Interviewer: The target is an RNA-binding protein from Pseudomonadota.

Target sequence: MATRTLALKGEYFDAIKAGTKPEEFRLLTPYWRKRLEGRSYERIELTKGYPARGDQTRRLSPPWRGYRVTTITHPHFGSEPVLVFAINVNL

Starting nanobody: QLQLVESGGGLVQAGGSLRLSCTASGSVYAMGWFRQGPGKEREFVAVIFLSGGITYYVDSVKGRFTISRDNAKNTLYLQMNSLKSEDTAVYYCAALPPTKMARLYWGKGTRVTVSS

The predicted pose of the binder on its target:
Amino acid sequence: MATRTLALKGEYFDAIKAGTKPEEFRLLTPYWRKRLEGRSYERIELTKGYPARGDQTRRLSPPWRGYRVTTITHPHFGSEPVLVFAINVNL
Amino acid sequence: QLQLVESGGGLVQAGGSLRLSCTASGSVYAMGWFRQGPGKEREFVAVIFLSGGITYYVDSVKGRFTISRDNAKNTLYLQMNSLKSEDTAVYYCAALPPTKMARLYWGKGTRVTVSS
């Protein structure tokens, strides 16, 4: 019954809640490979920042639907493409 | 630093096959292929991790392309079968060295042209 938790920036959380952001990205690093590859989660917990334990208004818990590997460009990662896990976060 | 040398590009008829090679000059954690078609951005094609041999592919090439590696030769391969005109691109070898950063090192590319 494993759950994967991702803490998100507020705008990304809100977009997922609104149904306009279908994927959340994480860099393809040894850290994320260990946590995602070959793992079978039941649910993914998405948090708006780091809410207090009982604060359900800042949490979404859709089913785990896996990921794909792709590249993105984003100012946070510089101007060149970087490999990412694109985690399905549809509700 | 890390150098990547591609070879194997060329002109091939639709439905045909081609095998790309890429030799790395140093240690790598993962190697992969990207491509850039005319007027398009560079896109991910496939990646293989040295440990465990885990592979990932873009959906449009699954079942047609196979990424593989000869660890003894430090050489990456891309077997491309059932080629289509939309596979026409410059194919770039890319590598992640064994570091904590996600920065890719790039080869200079090898051109693949698929004619009808």
């Amino acid at each position: 019954m494993a759950t994967r938790t991702l803490a998100l920036k507020g705008e990304y959380f809100d977009a997922i809640k609104a149904g306009t952001k279908p994927e959340e990205f994480r860099l393809l690093t040894p850290y994320w490979r260990k946590r995602l590859e070959g793992r079978s989660y039941e649910r993914i917990e998405l948090t708006k920042g780091y809410p207090a334990r009982g604060d359900q208004t800042r949490r979404l818990s859709p089913p785990w639907r896996g990921y794909r590997v792709t590249t993105i460009t984003h100012p946070h990662f510089g101007s060149e493409p970087v490999l990412v896990f694109a985690i399905n976060v549809n509700l | 630093q890390l150098q990547l040398v591609e070879s194997g590009g060329g002109l091939v008829q639709a439905g045909g096959s081609l095998r790309l090679s890429c030799t790395a000059s140093g240690s790598v954690y993962a190697m992969g292929w990207f491509r850039q078609g005319p007027g398009k951005e560079r896109e991910f094609v496939a990646v293989i991790f040295l440990s465990g041999g885990i592979t990932y592919y873009v959906d449009s090439v699954k079942g047609r392309f196979t990424i593989s590696r000869d660890n003894a030769k430090n050489t990456l391969y891309l077997q491309m079968n059932s080629l289509k005109s939309e596979d026409t691109a410059v194919y770039y070898c890319a590598a992640l060295p064994p570091t904590k950063m996600a920065r890719l090192y790039w080869g200079k590319g090898t051109r693949v042209t698929v004619s009808s």

Designer: All the structures and outcomes here are computed predictions, not laboratory measurements.

Interviewer: Numbering sequentially along each chain, does G52D in the nanobody cost us anything in binding to the target?

Designer: No, it is predicted to gain binding. Glycine has no side chain and makes no lasting contact here, whereas aspartate forms a salt bridge with the target's R33. It also sits near the target's negatively charged E37, but the attraction apparently outweighs that repulsion. This candidate becomes the template, the best design so far, on which mutations are made.

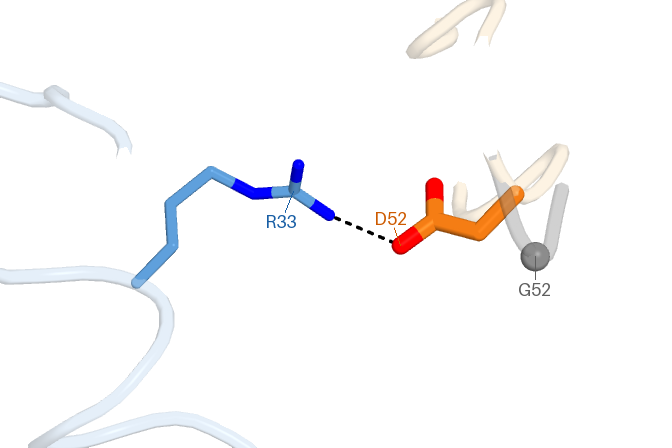
Close-up of G52D and target R33, with the old side chain in gray, the new one in orange and the target's residues in blue. Here and below, any dashes link polar atoms that lie close in one sampled model; the text goes by what most predictions agree on, which may be fewer bonds.

Interviewer: Is L104Q expected to be affinity-enhancing or affinity-reducing?

Designer: It is expected to be neither. Leucine rests against the target's L83, while glutamine instead hydrogen-bonds to the backbone of target P81. Elsewhere, binder F44 picks up target T71 and binder V47 meets L83, but binder Y29 loses its hydrogen bond to target R33. The gains and losses may roughly cancel, and the template keeps L104.

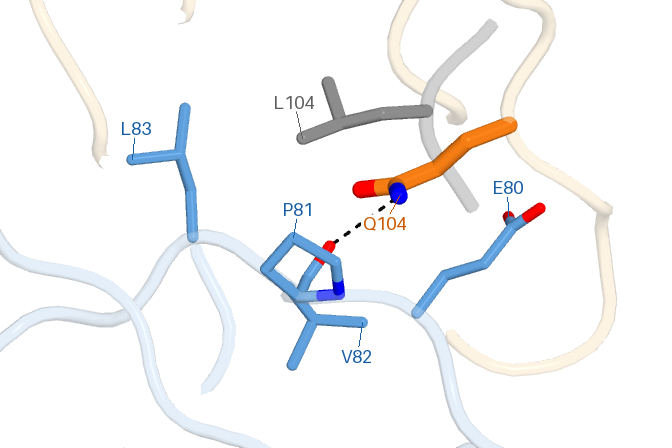
Close-up of L104Q with target residues E80, P81, V82 and L83.

Interviewer: Would you keep the D52N candidate or drop it?

Designer: Drop it; predicted binding suffers. Asparagine is about the size of aspartate but neutral, so the salt bridge to target R33 becomes an ordinary hydrogen bond. Binder I54 gains contact with target E37, without making up the difference. Because the shape changes so little, this comparison suggests that the negative charge itself matters.

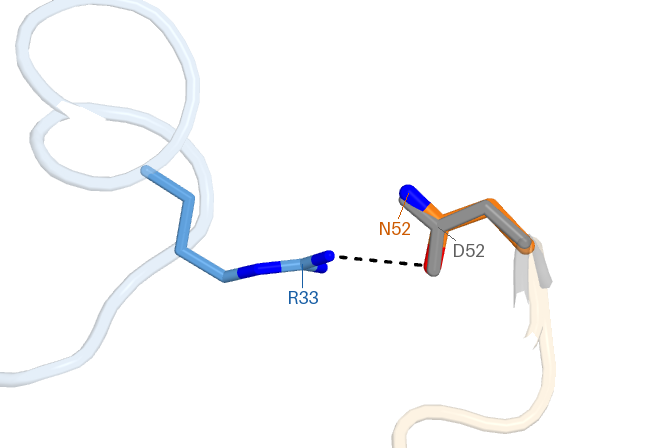
Close-up of D52N with target R33.

Interviewer: I'm worried F49Q might wreck binding. Should I be?

Designer: Yes, binding is predicted to worsen. The binder's phenylalanine lies against L28 and R33 of the target, where a flat, nonpolar ring suits both a leucine and the long side chain of an arginine. With glutamine, the complex cannot be placed reliably, so there are no new contacts to trust. A flexible, polar side chain probably replaces that ring poorly, and F49 stays.

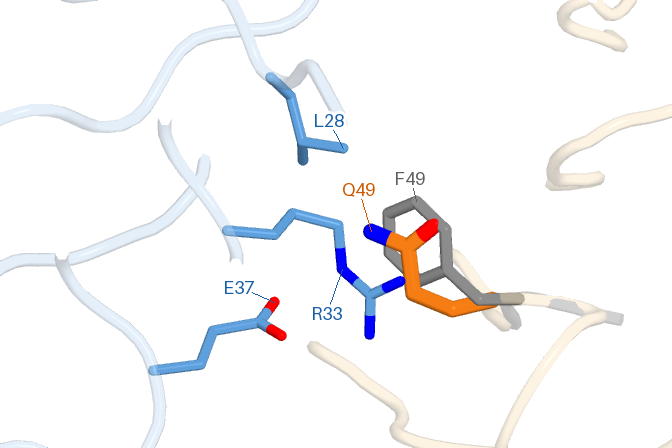
Close-up of F49Q with target residues L28, R33 and E37.

Interviewer: Assume Y56R is introduced. Is binding to the target predicted to drop?

Designer: Yes, it is predicted to drop sharply. The binder's tyrosine hydrogen-bonds to target E37 and Y67, and also presses against both of them and V69. Arginine might look like a good partner for E37, yet this candidate has no dependable binding arrangement. The site seems to need tyrosine's combination of aromatic surface and hydrogen bonding, so we retain Y56.

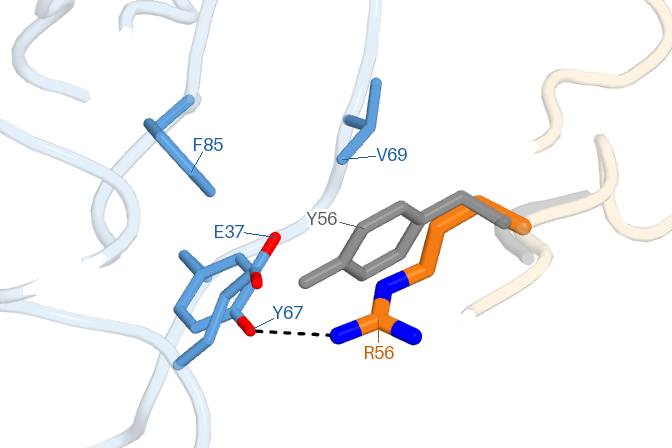
Close-up of Y56R with target residues E37, Y67, V69 and F85.

Interviewer: Does D52S cost us anything in binding?

Designer: Yes, a great deal of predicted binding is lost. Serine is short and uncharged, so it cannot reproduce the salt bridge to target R33, and the nanobody's placement becomes uncertain. The missing charge is probably only part of the explanation, since glycine and asparagine also lack it and still give a defined interface. D52 stays.

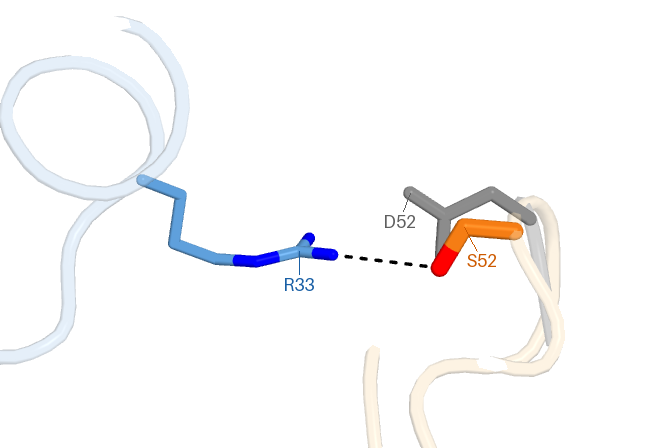
Close-up of D52S with target R33.

Interviewer: Should we expect F49W to enhance affinity or reduce it?

Designer: It is expected to reduce it. Tryptophan preserves phenylalanine's contacts with target L28 and R33 and extends to T29 and P30. However, hydrogen bonds disappear between binder Y29 and target R33, and between binder Y56 and target Y67. The larger ring may unsettle its neighbors, so touching more of the target need not help. The template keeps F49.

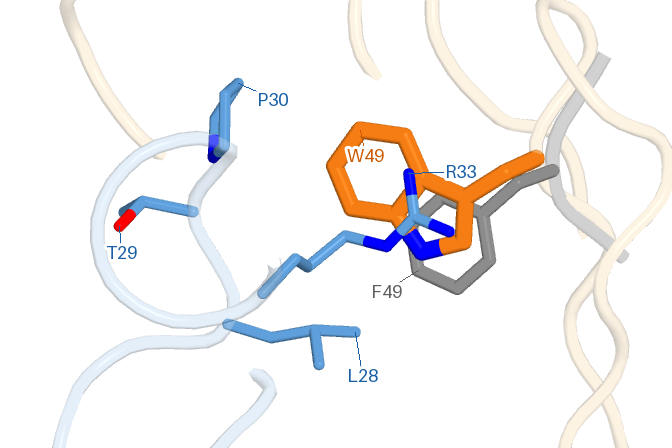
Close-up of F49W with target residues L28, T29, P30 and R33.

Interviewer: Is D52Y one to keep or to drop?

Designer: Drop it; modelled binding suffers badly. The compact acid that pairs with target R33 gives way to a bulky, neutral ring, and no trustworthy picture of the complex emerges. Aromatic rings can stack against arginine, but nothing here suggests that tyrosine can stand in for the salt bridge.

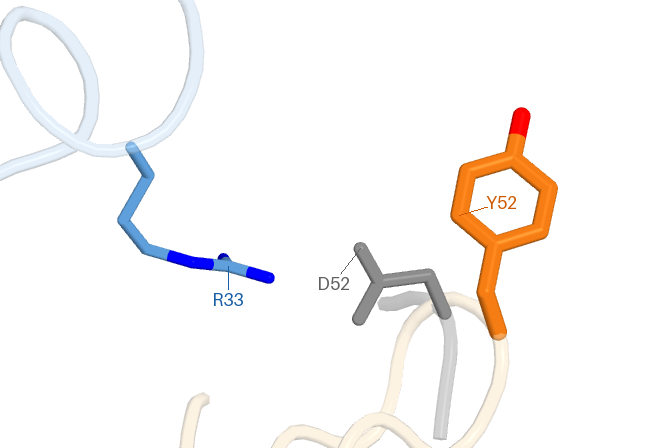
Close-up of D52Y with target R33.

Interviewer: Should I worry about what T99E does to binding?

Designer: No, it is predicted to leave binding about the same. Neither threonine nor glutamate at this binder position makes a persistent contact with the target. Unlike the acid at 52, this one has no partner, which may be why the added charge brings nothing. The template keeps T99.

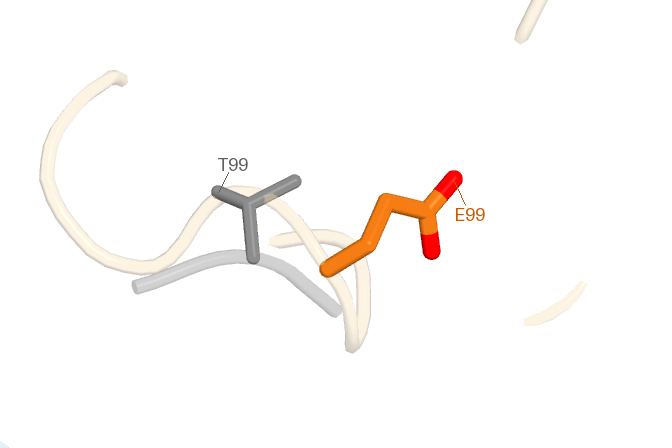
Close-up of T99E, with no target residue near enough to be drawn.

Interviewer: Suppose we introduce S51W. Is binding predicted to fall?

Designer: Yes, it is predicted to fall. The binder's serine only grazes target R33, and tryptophan, for all its size, finds no stable contact. The contacts do not really explain the decline, although a large ring might fit awkwardly so near binder F49 and D52. S51 stays.

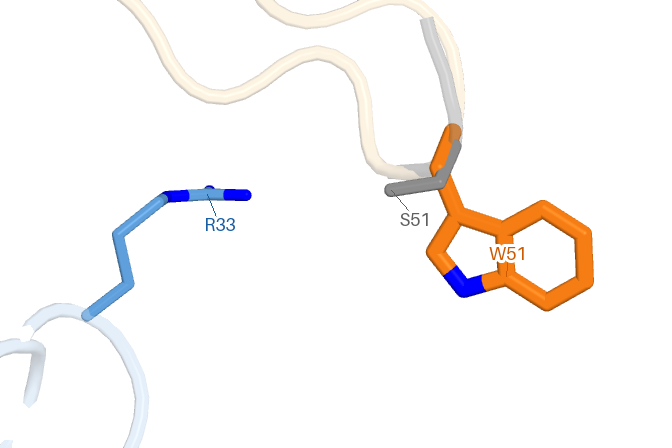
Close-up of S51W with target R33.

Interviewer: Is there any binding cost to M101Y?

Designer: No, it gains binding in the prediction. The binder's methionine has no consistent hold on the target, whereas tyrosine settles against target T29 and P30, where a loop enters a helix. Aromatic rings often pack well against proline, and that plausibly contributes here. The gain comes even though binder Y29 loses its hydrogen bond to target R33. The template now carries G52D/M101Y.

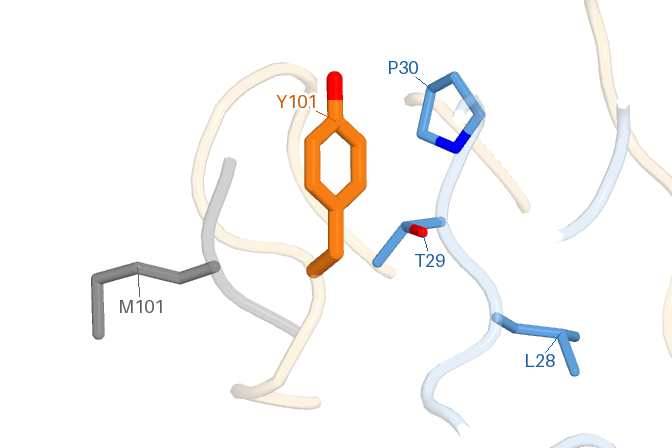
Close-up of M101Y with target residues L28, T29 and P30.

Interviewer: Is L104G expected to be affinity-enhancing or affinity-reducing?

Designer: It is expected to be reducing. Removing the binder's leucine side chain takes away its nonpolar contact with target L83, and glycine merely brushes target E80. Glutamine at this position offers a hydrogen bond in exchange, but glycine offers little and may also loosen the loop. That could explain their different outcomes, and L104 remains.

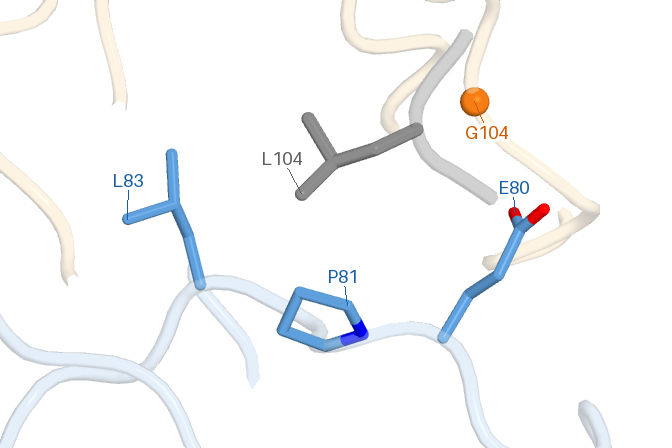
Close-up of L104G with target residues E80, P81 and L83.

Interviewer: Would you keep or drop the D52Q candidate?

Designer: Drop it; predicted binding is far weaker. Glutamine lacks the charge for a salt bridge with target R33, and where this candidate sits on the target is unclear. Asparagine, the shorter amide, does manage a hydrogen bond to R33, which hints that reach matters as well as charge.

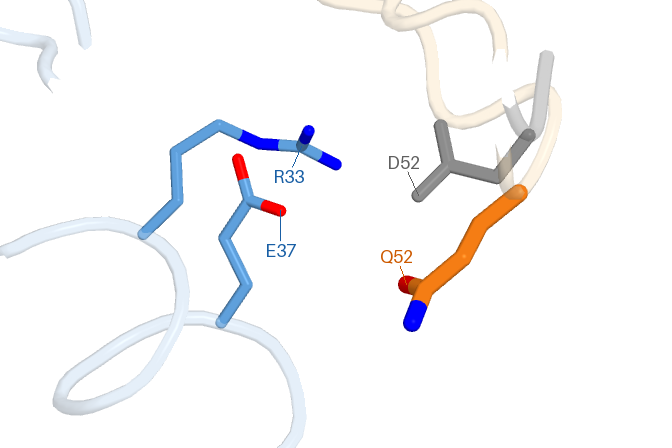
Close-up of D52Q with target residues R33 and E37.

Interviewer: I'm concerned D52T might damage binding. Should I be?

Designer: Yes, binding is predicted to worsen greatly. Threonine cannot form aspartate's salt bridge to target R33 either, and the modelled complex is too uncertain to read contacts from. As with serine, a small side chain with a hydroxyl appears to be no substitute for a carboxylate. We retain D52.

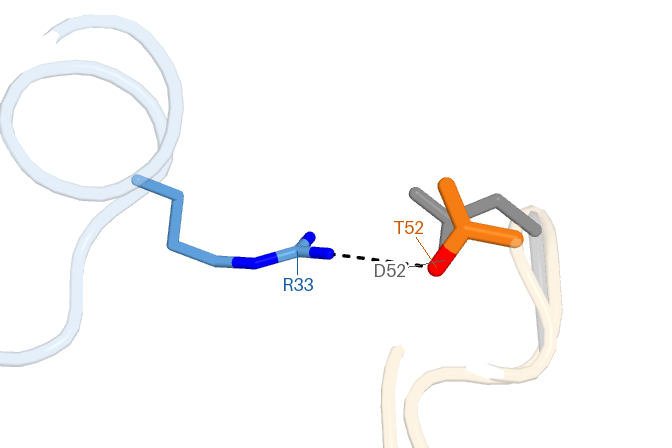
Close-up of D52T with target R33.

Interviewer: Assume A102M is introduced. Is binding predicted to drop?

Designer: Yes, it is predicted to drop. The binder's alanine tucks against target L27 and F77, while methionine leaves them for target T29. Binder Y101 loses its own contact with T29, and binder F34 comes away from target L83, although binder Y29 regains its hydrogen bond to target R33. Methionine is probably too long for the space that alanine's methyl group fills. A102 stays.

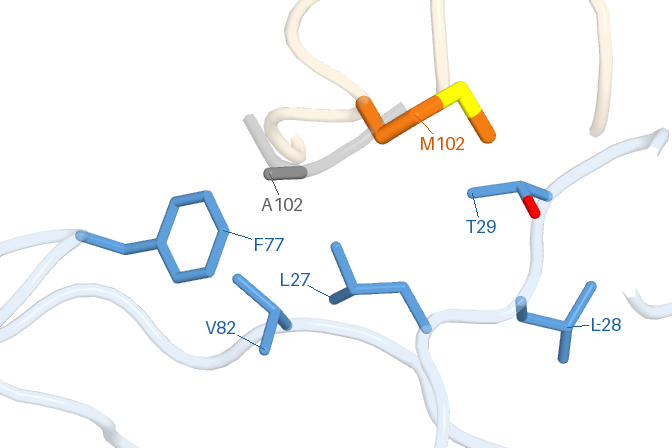
Close-up of A102M with target residues L27, L28, T29, F77 and V82.

Interviewer: Does K100N cost us anything in binding?

Designer: No, it is predicted to gain binding. Neither lysine nor asparagine at this binder position stays in touch with the target, so direct contacts do not explain it. Elsewhere, binder Y29 gains a hydrogen bond to the backbone of target L28. The mutation may act indirectly through the shape of the binder's loops, though that is only an inference. K100N joins the template.

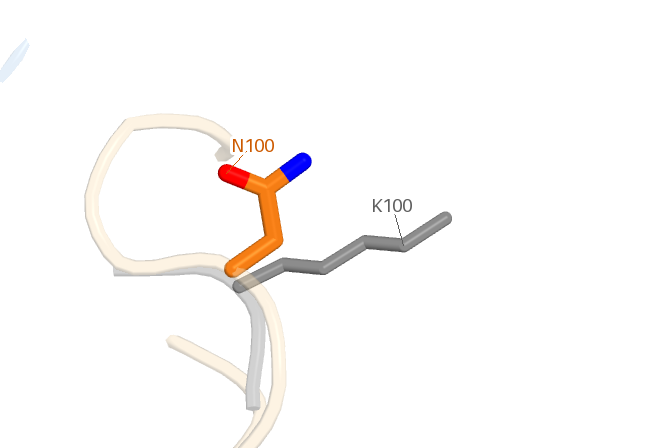
Close-up of K100N, with no target residue near enough to be drawn.

Interviewer: Which candidate is the best overall?

Designer: It is G52D/K100N/M101Y, which is predicted to bind far better than the starting nanobody and has a confidently modelled interface.

Its sequence: QLQLVESGGGLVQAGGSLRLSCTASGSVYAMGWFRQGPGKEREFVAVIFLSDGITYYVDSVKGRFTISRDNAKNTLYLQMNSLKSEDTAVYYCAALPPTNYARLYWGKGTRVTVSS

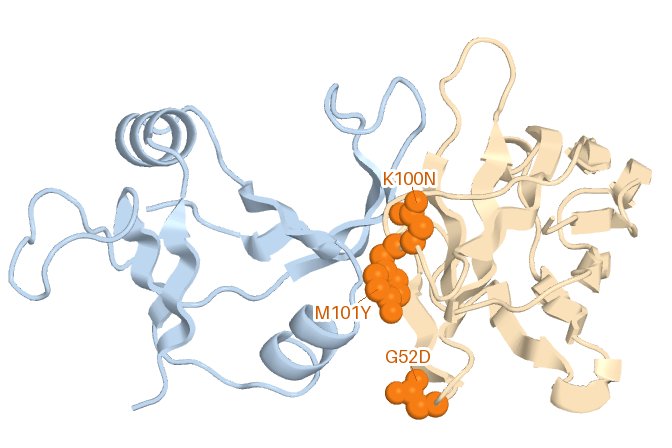
The whole final complex, with the target in pale blue, the binder in pale orange and the side chains changed by G52D/K100N/M101Y as orange spheres.

Interviewer: So what does this target want from a binder?

Designer: The predictions favor aspartate at binder position 52, paired with target R33, along with aromatic side chains on the surrounding surface. Binder F49 covers target L28 and R33, binder Y101 covers target T29 and P30, and binder Y29 meets target L28 and P30. Tyrosine at binder position 56 supplies packing and hydrogen bonds at the patch formed by target E37, Y67 and V69.

Nonpolar contacts complete the interface. The small binder A102 fits against target L27 and F77, and binder L104 lies on target L83, though glutamine does about as well there. Binder F34, F44 and W106 together cover target V69, T71, P81 and L83, but no candidate tests alternatives to them. Asparagine is favored over lysine at binder position 100, despite having no regular partner on the target.

The predictions argue against asparagine, serine, threonine, glutamine or tyrosine in place of the binder's D52, and against glutamine at 49, arginine at 56 or glycine at 104. They also disfavor the bulkier side chains tried at 49, 51 and 102. Added size seems to pay where it reaches a suitable partner and leaves most of the neighboring interface intact.